# A nanobody against a glyoxalase domain protein

The surface we are looking at is made of a helix, the long loop that follows it and a few neighbouring residues, with exposed hydrophobic side chains beside a pair of glutamates. It belongs to glyoxalase domain-containing protein 5 homolog from Dictyostelium discoideum, and the binder covering it was a nanobody. All structures and binding effects here were computed, and would need experiments to confirm them.

Target sequence: MFIDRLDHLVLTVSDIEKTCNFYENILGMKVITFGKDNERKALTFGNQKINLHKKGAEFEPKALLPTAGSADLCFITITPLHEVITELFQKNITIEEGPCERTGALSKPILSVYIRDPDYNLIEISNYK

Starting nanobody: DVQLVESGGGLVQPGGSLRLSCAASGFTSGIPSMGWFRQAPGKEREFIGSILLRNGNIFYAVSEKGRFTISRDNSKNTLYLQMNSLRPEDTAVYYCAAAGRGRGIGYQYWGQGTLVTVSS

Structure prediction before any mutation:
Amino acid sequence: MFIDRLDHLVLTVSDIEKTCNFYENILGMKVITFGKDNERKALTFGNQKINLHKKGAEFEPKALLPTAGSADLCFITITPLHEVITELFQKNITIEEGPCERTGALSKPILSVYIRDPDYNLIEISNYK
Amino acid sequence: DVQLVESGGGLVQPGGSLRLSCAASGFTSGIPSMGWFRQAPGKEREFIGSILLRNGNIFYAVSEKGRFTISRDNSKNTLYLQMNSLRPEDTAVYYCAAAGRGRGIGYQYWGQGTLVTVSS
């Protein structure tokens, strides 16, 4: 068996609309609606997506302990980090940590800043060097 | 209650300098971040610069790099903005902002603003 990539993950959130607004307006992801009766929302970016479950009203099958605020996610952008920083502050999003160097999935250095989303998930935004 | 009070605004000639101050009070858990913003008439609020108080990292808007300097007096819980080589386009109301610990994802506390007018 050869796993090629992560196609999608599920994020449990307290408020679907707040989460969609944040990821669309701050991170530039696209919100899509799908599923039976257009009940489901997802955030798309690149070749991946994040499906959203509302805490307490998750779709089955689901994680054993769906929990809002439990995620720590790293996103790679081609936008230079100094522009990312200016844009975040302009949109009234504070940076909690960084700029700092980390090791990315390619075993190469990335330059990162850290922010929070509406459920206080930890969001790392990074450039490969 | 948390309060931010800006001061130091006024009328200045092009090429002049001003130092703005922001006195912060009512924070019981420390202040994770503070920043300066400005708003000219008919324009959107513009980010100038900020400081992360945990580690002292300072960020400046790309457009203002080199003319403006942010500093803090920890003993007085005061944020400063030193503005040099002022231009007429720097005319705006200048706001101090602060994040509260665990209070959300941005700046929750804002001062009333101090007017800076750059004119001959």
């Amino acid at each position: 068996m050869f796993i090629d990539r992560l196609d999608h993950l599920v994020l449990t959130v307290s408020d679907i609309e707040k989460t969609c607004n944040f990821y669309e307006n701050i991170l530039g992801m696209k919100v899509i609606t799908f599923g039976k009766d257009n009940e489901r929302k997802a955030l798309t970016f690149g070749n991946q997506k994040i499906n959203l479950h509302k805490k307490g009203a998750e779709f089955e099958p689901k994680a054993l302990l769906p929990t809002a605020g439990s995620a720590d996610l790293c996103f790679i952008t081609i936008t230079p980090l100094h522009e990312v920083i200016t844009e975040l502050f302009q949109k009234n999003i504070t940076i909690e940590e960084g700029p700092c160097e980390r090791t990315g999935a390619l075993s190469k250095p990335i330059l990162s800043v850290y922010i929070r989303d509406p459920d206080y998930n930890l969001i790392e935004i990074s450039n490969y060097k | 209650d948390v309060q931010l009070v800006e001061s130091g605004g006024g009328l200045v000639q092009p090429g002049g300098s001003l130092r703005l101050s922001c006195a912060a009070s009512g924070f019981t858990s420390g202040i994770p971040s503070m920043g300066w913003f400005r708003q000219a008439p008919g324009k959107e609020r513009e980010f100038i610069g900020s400081i992360l108080l945990r580690n002292g990292n300072i960020f400046y808007a790309v457009s203002e790099k080199g003319r403006f300097t942010i500093s803090r007096d920890n003993s007085k819980n005061t944020l400063y903005l030193q503005m040099n080589s002022l231009r007429p386009e720097d005319t705006a109301v200048y706001y101090c902002a602060a994040a509260g610990r665990g209070r959300g994802i941005g700046y929750q506390y804002w001062g009333q603003g101090t007017l800076v007018t750059v004119s001959s």

Numbering runs sequentially along each chain, without an antibody scheme, and residues are the binder's unless I assign them to the target.

At the start, framework F47 lay against target T86, F89 and Q90 on the helix. In CDR2, F59 covered target I85, F89 and P99, while R54 formed a salt bridge with target E97. In CDR3, I105 nestled among target F22, I93, R116 and D117, and Y107 met target F89, N92 and T94. This was our first reference, the running best from which each mutant was made and against which it was judged.

## CDR2 and CDR3 along the target's loop

With N57S+G100A, the binder was expected to bind less tightly, though with some doubt. N57 had hydrogen-bonded to the backbone of target G98, and G100 had no stable contact. Serine may have been too short for that bond, but the mutant could not be placed reliably.

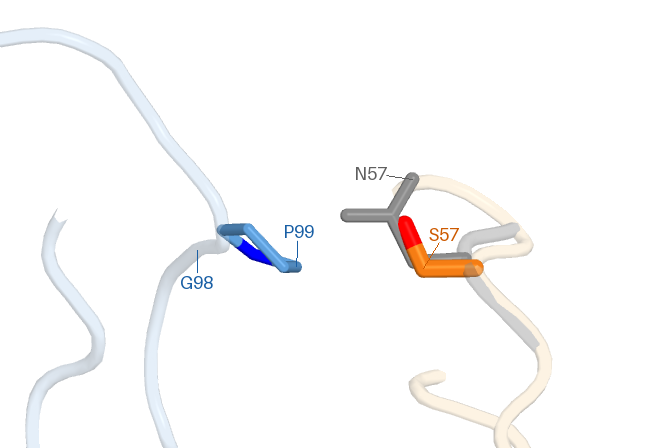
N57S near target G98 and P99, with the old side chain gray, the new one orange and target residues blue. These views use one predicted model apiece and draw its polar contacts as dashes; the text follows the consensus of the predictions, so the two can differ.

The P32L+S33T+N55R+Y107F mutant showed better predicted binding and became the reference. N55 had only grazed target E97, whereas the longer, positive arginine formed a salt bridge with it, a plausible source of the gain. F107 kept the tyrosine's packing against target F89 and T94. Positions 32 and 33 remained unengaged, and N57 lost its hydrogen bond.

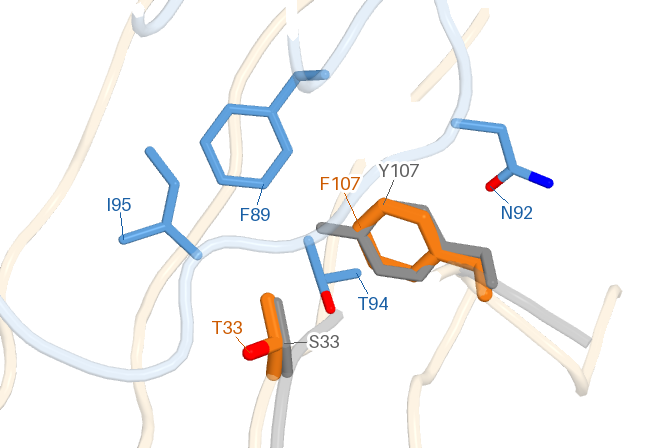
Y107F and S33T with target F89, N92, T94 and I95.

G102Y+G106L appeared to impair predicted binding severely. The backbone of G102 had hydrogen-bonded to target Y120, and G106 had skimmed target N92, I93 and T94. No dependable arrangement emerged, perhaps because CDR3 needed glycine's small size or flexibility at one or both positions.

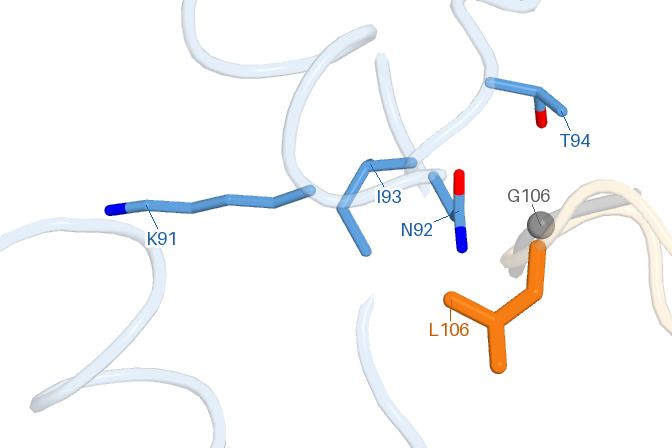
G106L beside target K91, N92, I93 and T94.

With R55S+Q108N, the binder was expected to bind less tightly. Serine gave up the salt bridge to target E97, while position 108 had no lasting contact either way. R54 took over the bridge and L52 gained packing, apparently without making up the difference.

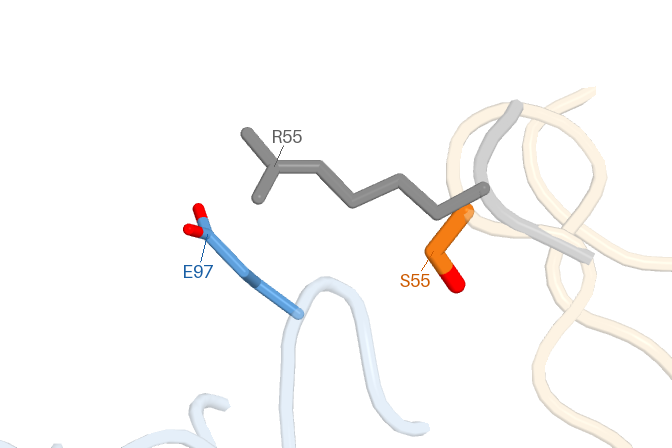
R55S and target E97.

The G102F+G106N mutant showed far poorer predicted binding, and its position on the target was uncertain. The same glycines, beside target Y120 and T94, had been replaced. Polar asparagine did not rescue the pair, again suggesting a problem of space or backbone shape.

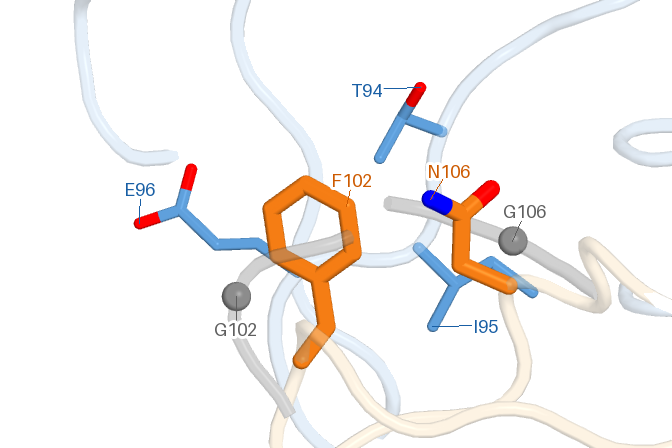
G102F+G106N with target T94, I95 and E96, the old binder overlaid on the new pose.

L52R+F59V+I105H+F107L appeared to impair modelled binding greatly, leaving no trustworthy complex. It removed the rings of F59 and F107 from target F89, put a charge near target I95, and made the contact with target F22 and I93 more polar. Any of these could have disrupted hydrophobic packing.

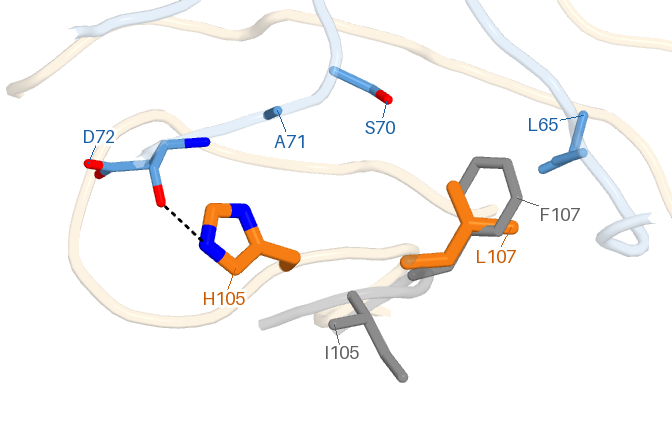
I105H and F107L with target L65, S70, A71 and D72, the old binder overlaid on the new pose.

## The hydrophobic patches around target F89 and I93

With L52F+Q108A, the binder was expected to bind more tightly, and both mutations were carried forward. Leucine had merely brushed the target's loop, but phenylalanine packed against target F89, I95 and P99. F59 shifted from target P99 toward target H82 and T86, and V62 gained target E83. The larger ring plausibly filled a hydrophobic gap, although A108, without a stable contact, may have contributed indirectly.

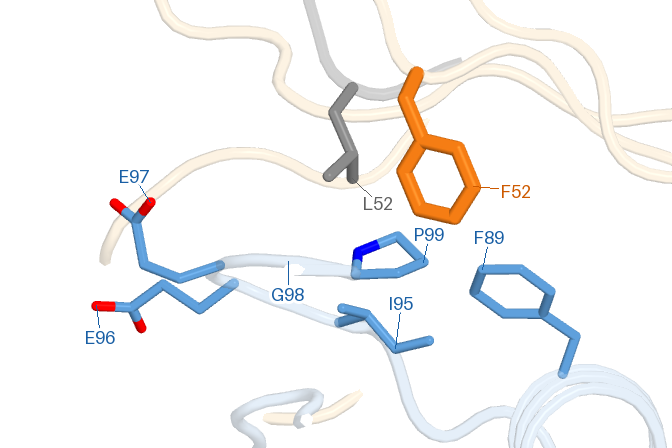
L52F with target F89 and the loop from I95 to P99.

The N57S+R103L mutant showed essentially unchanged predicted binding, so the reference stayed. By now N57 only grazed target P99, leaving serine little to lose, and position 103 just brushed target Y120 with either side chain.

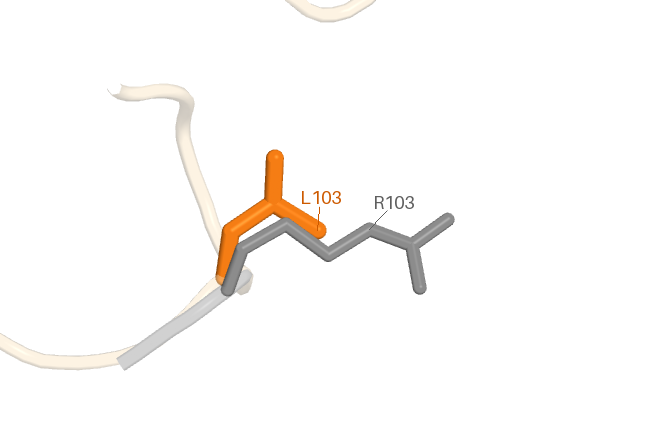
R103L, with no target residue close enough to draw.

F59W+R101N+R103F+G104T appeared to weaken predicted binding drastically. In the reference, F59 lay along the target's helix, R101 formed salt bridges with target E96 and E97, and the G104 backbone bonded to target Y120. Added bulk or lost charge could have been responsible, but the new contacts were unresolved.

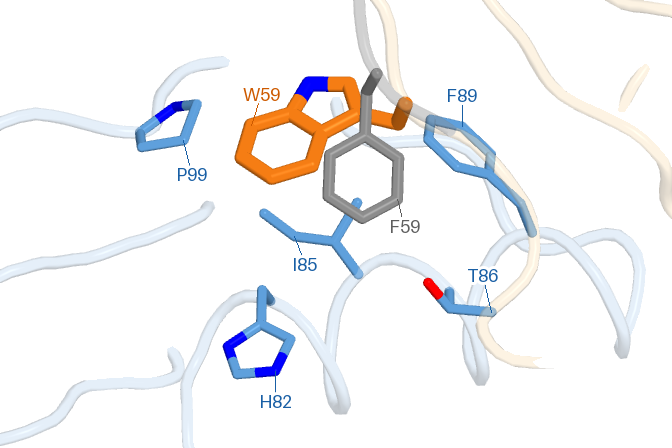
F59W with target H82, I85, T86, F89 and P99.

With T33S+F52W, the binder was expected to bind far less tightly. T33 and F52 had both rested on target F89, and the mutant found no convincing fit. Tryptophan may have overfilled the space that suited phenylalanine, while serine lacked threonine's methyl group.

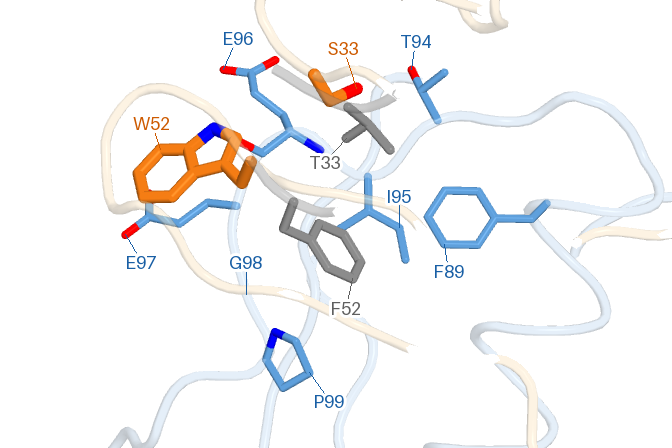
T33S+F52W with target F89 and the loop from T94 to P99.

The T33S+F52M+R55N+A108Q mutant showed much poorer predicted binding and could not be placed with confidence. Flexible methionine may have been a poor substitute for a flat ring against target F89, I95 and P99. Both replacements of F52 came with T33S, however, so neither was isolated.

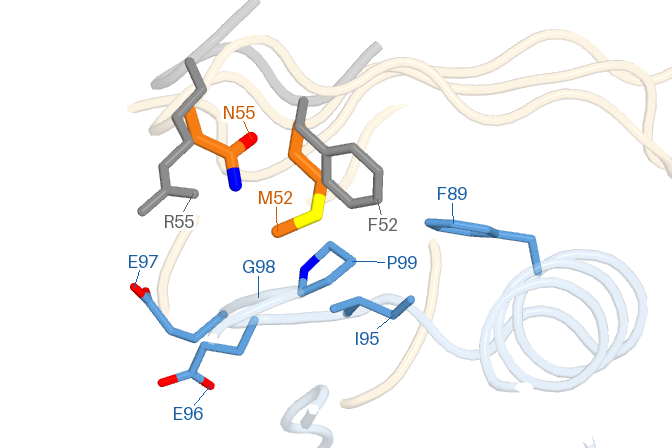
F52M and R55N with target F89 and the loop from I95 to P99.

R55F+I105H appeared to impair computed binding severely, with no reliable structure. R55 had only a glancing contact with target P99, whereas I105 sat among target F22, I93, R116, D117 and Y120 and paired its backbone with target T94. I would suspect the polar histidine ring in that partly hydrophobic niche.

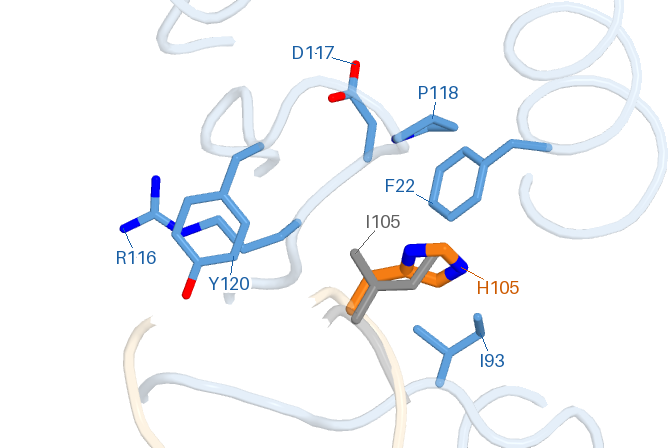
I105H among target F22, I93, R116, D117 and Y120.

## From the target's helix to the rim at E96 and P99

With I31L+R55S, the binder was expected to bind slightly less tightly. Position 31 stayed unengaged, serine lost the light touch on target P99, and F59 slid off target T86 and F89 as other packing formed. The cost may have been small because R55 no longer held a salt bridge.

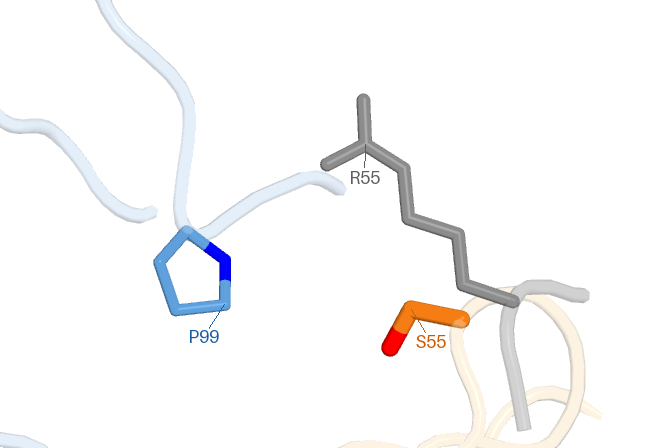
R55S near target P99.

The F59I+G106T mutant showed far poorer predicted binding, and no dependable complex emerged. The ring of F59 had spanned target H82, I85, T86 and F89, a stretch of helix that the smaller, branched isoleucine might not have covered. Threonine also added a side chain where G106 had run close to target N92, I93 and T94, so either mutation could have been responsible.

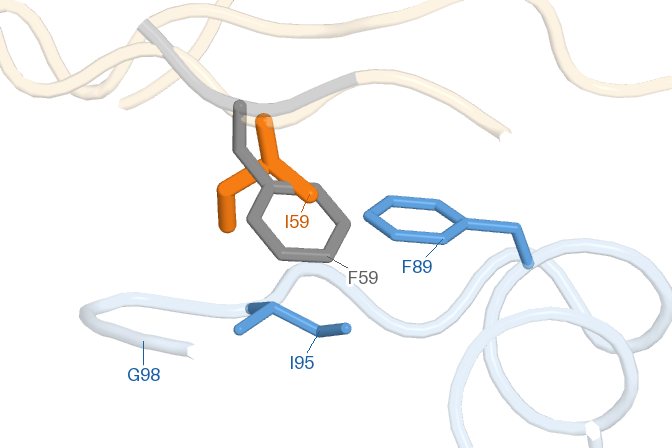
F59I with target F89, I95 and G98, the old binder overlaid on the new pose.

I31L+L32I+R55S+R103E appeared to have little effect on predicted binding and was not kept. Isoleucine preserved the packing of L32 against target E96, and the E103 backbone bonded to target Y120. R101 gained contacts with target E96 while framework bonds to target Q90 disappeared, so gains and losses may have cancelled.

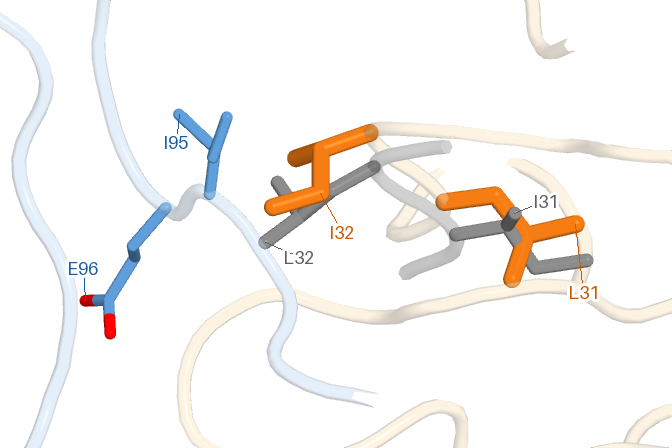
I31L and L32I with target I95 and E96.

With I31L+T33S+R55S+G100A, the binder was expected to bind less tightly. Threonine had packed against target F89, which serine hardly reached, and F59 again lost its hold on target T86 and F89. L31, S55 and A100 made no lasting contacts. Since I31L+R55S alone had cost only a little, the further loss pointed to the missing methyl group at position 33, an effect of alanine on the shape of CDR3, or both.

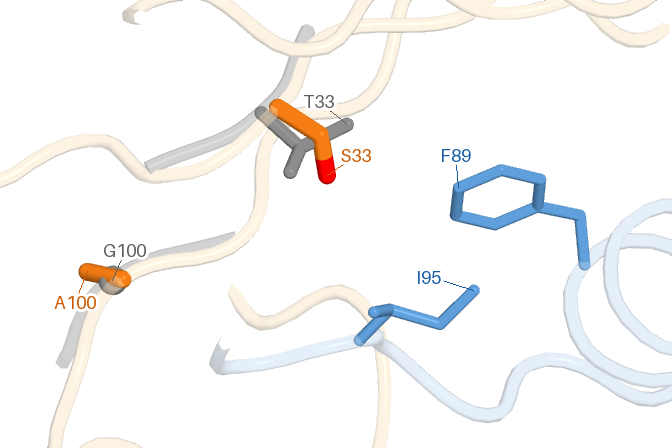
T33S and G100A with target F89 and I95.

The L53I+N57L mutant showed far better predicted binding and became the reference. Where the polar N57 had only grazed target P99, leucine packed against it. A proline ring offers a nonpolar face, so a hydrophobic partner plausibly extended the patch already covered by F52. Position 53 had no stable contact before or after, but I cannot exclude that isoleucine helped by shaping CDR2.

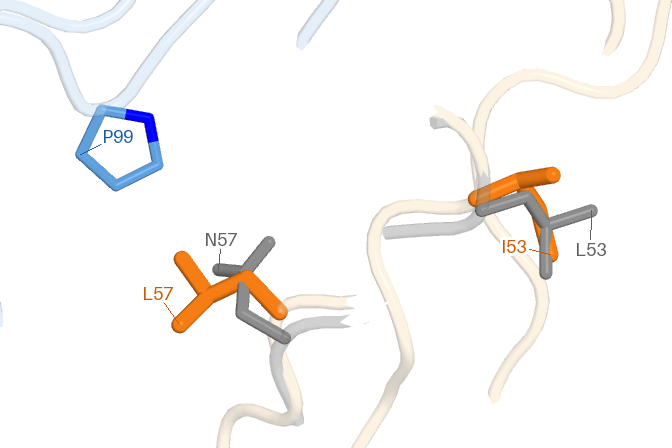
L53I+N57L with target P99.

## CDR3 beside target N92 and T94

G104V+F107Q appeared to impair modelled binding greatly, and the mutant had no clear position on the target. F107 had packed against target F89, N92 and T94, while the G104 backbone bonded to target Y120. Glutamine replaced a flat, nonpolar surface with a flexible amide, and branched valine may have restricted the bend of the loop.

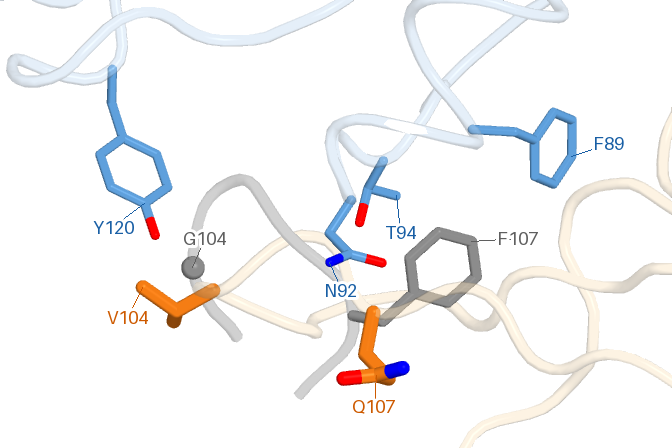
G104V+F107Q with target F89, N92, T94 and Y120.

With S50L+F107H, the binder was expected to bind far less tightly. The small S50 had just reached target F89, so leucine may have crowded a spot already surrounded by binder rings. Histidine kept a ring at position 107, but a smaller and more polar one to set against target F89. The modelled complex was too uncertain to separate these explanations.

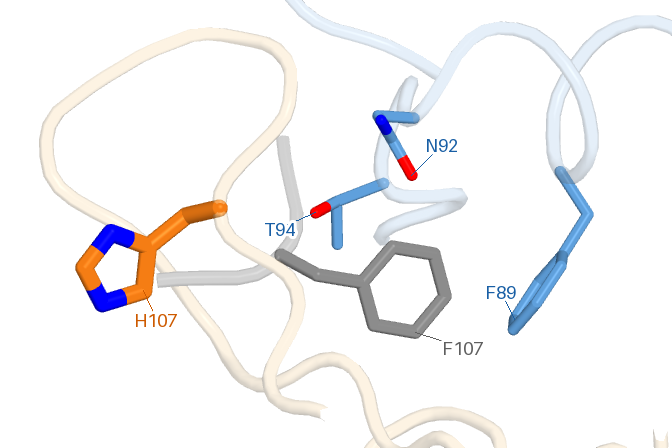
F107H with target F89, N92 and T94.

## The interface as a whole

The best design overall was the reference established by L53I+N57L, and it was predicted to bind far better than the starting nanobody. Altogether it carried P32L+S33T+L52F+L53I+N55R+N57L+Y107F+Q108A.

Final nanobody: DVQLVESGGGLVQPGGSLRLSCAASGFTSGILTMGWFRQAPGKEREFIGSIFIRRGLIFYAVSEKGRFTISRDNSKNTLYLQMNSLRPEDTAVYYCAAAGRGRGIGFAYWGQGTLVTVSS

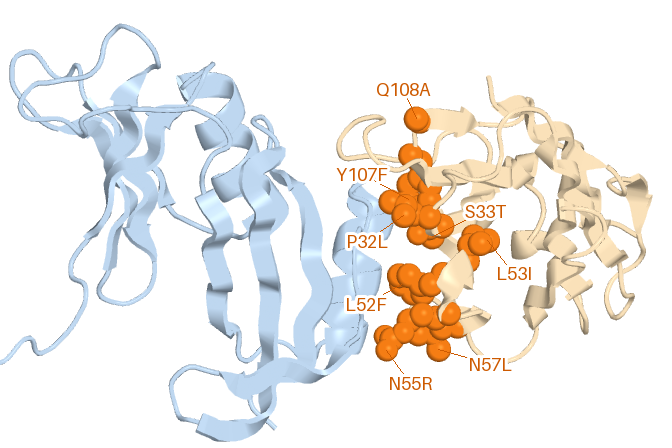
The whole final complex, with the target pale blue, the binder pale orange and the side chains that differ from the start as orange spheres.

So what did this target want from a binder? The predictions favored a cluster of phenylalanines, F47, F52, F59 and F107, around target F89, with T33 alongside. They favored aliphatic side chains on either flank, L57 against target P99 and I105 against target F22 and I93. Positive charge suited the acidic rim, where R101 paired with target E96 and E97, while R55 ended up bonded to the backbone of target P99. The CDR3 backbone completed the interface with hydrogen bonds to target N92, T94 and Y120.

Position 103 tolerated both leucine and glutamate, but every mutant that replaced G102, G104 or G106 fared far worse, as did those that replaced F52, F59 or F107 or put histidine at 105. Those mutations always came in groups, so the blame at any one position remained an inference. Taken together, the predictions favored keeping those glycines, and avoiding polar, undersized or oversized side chains on the hydrophobic patches.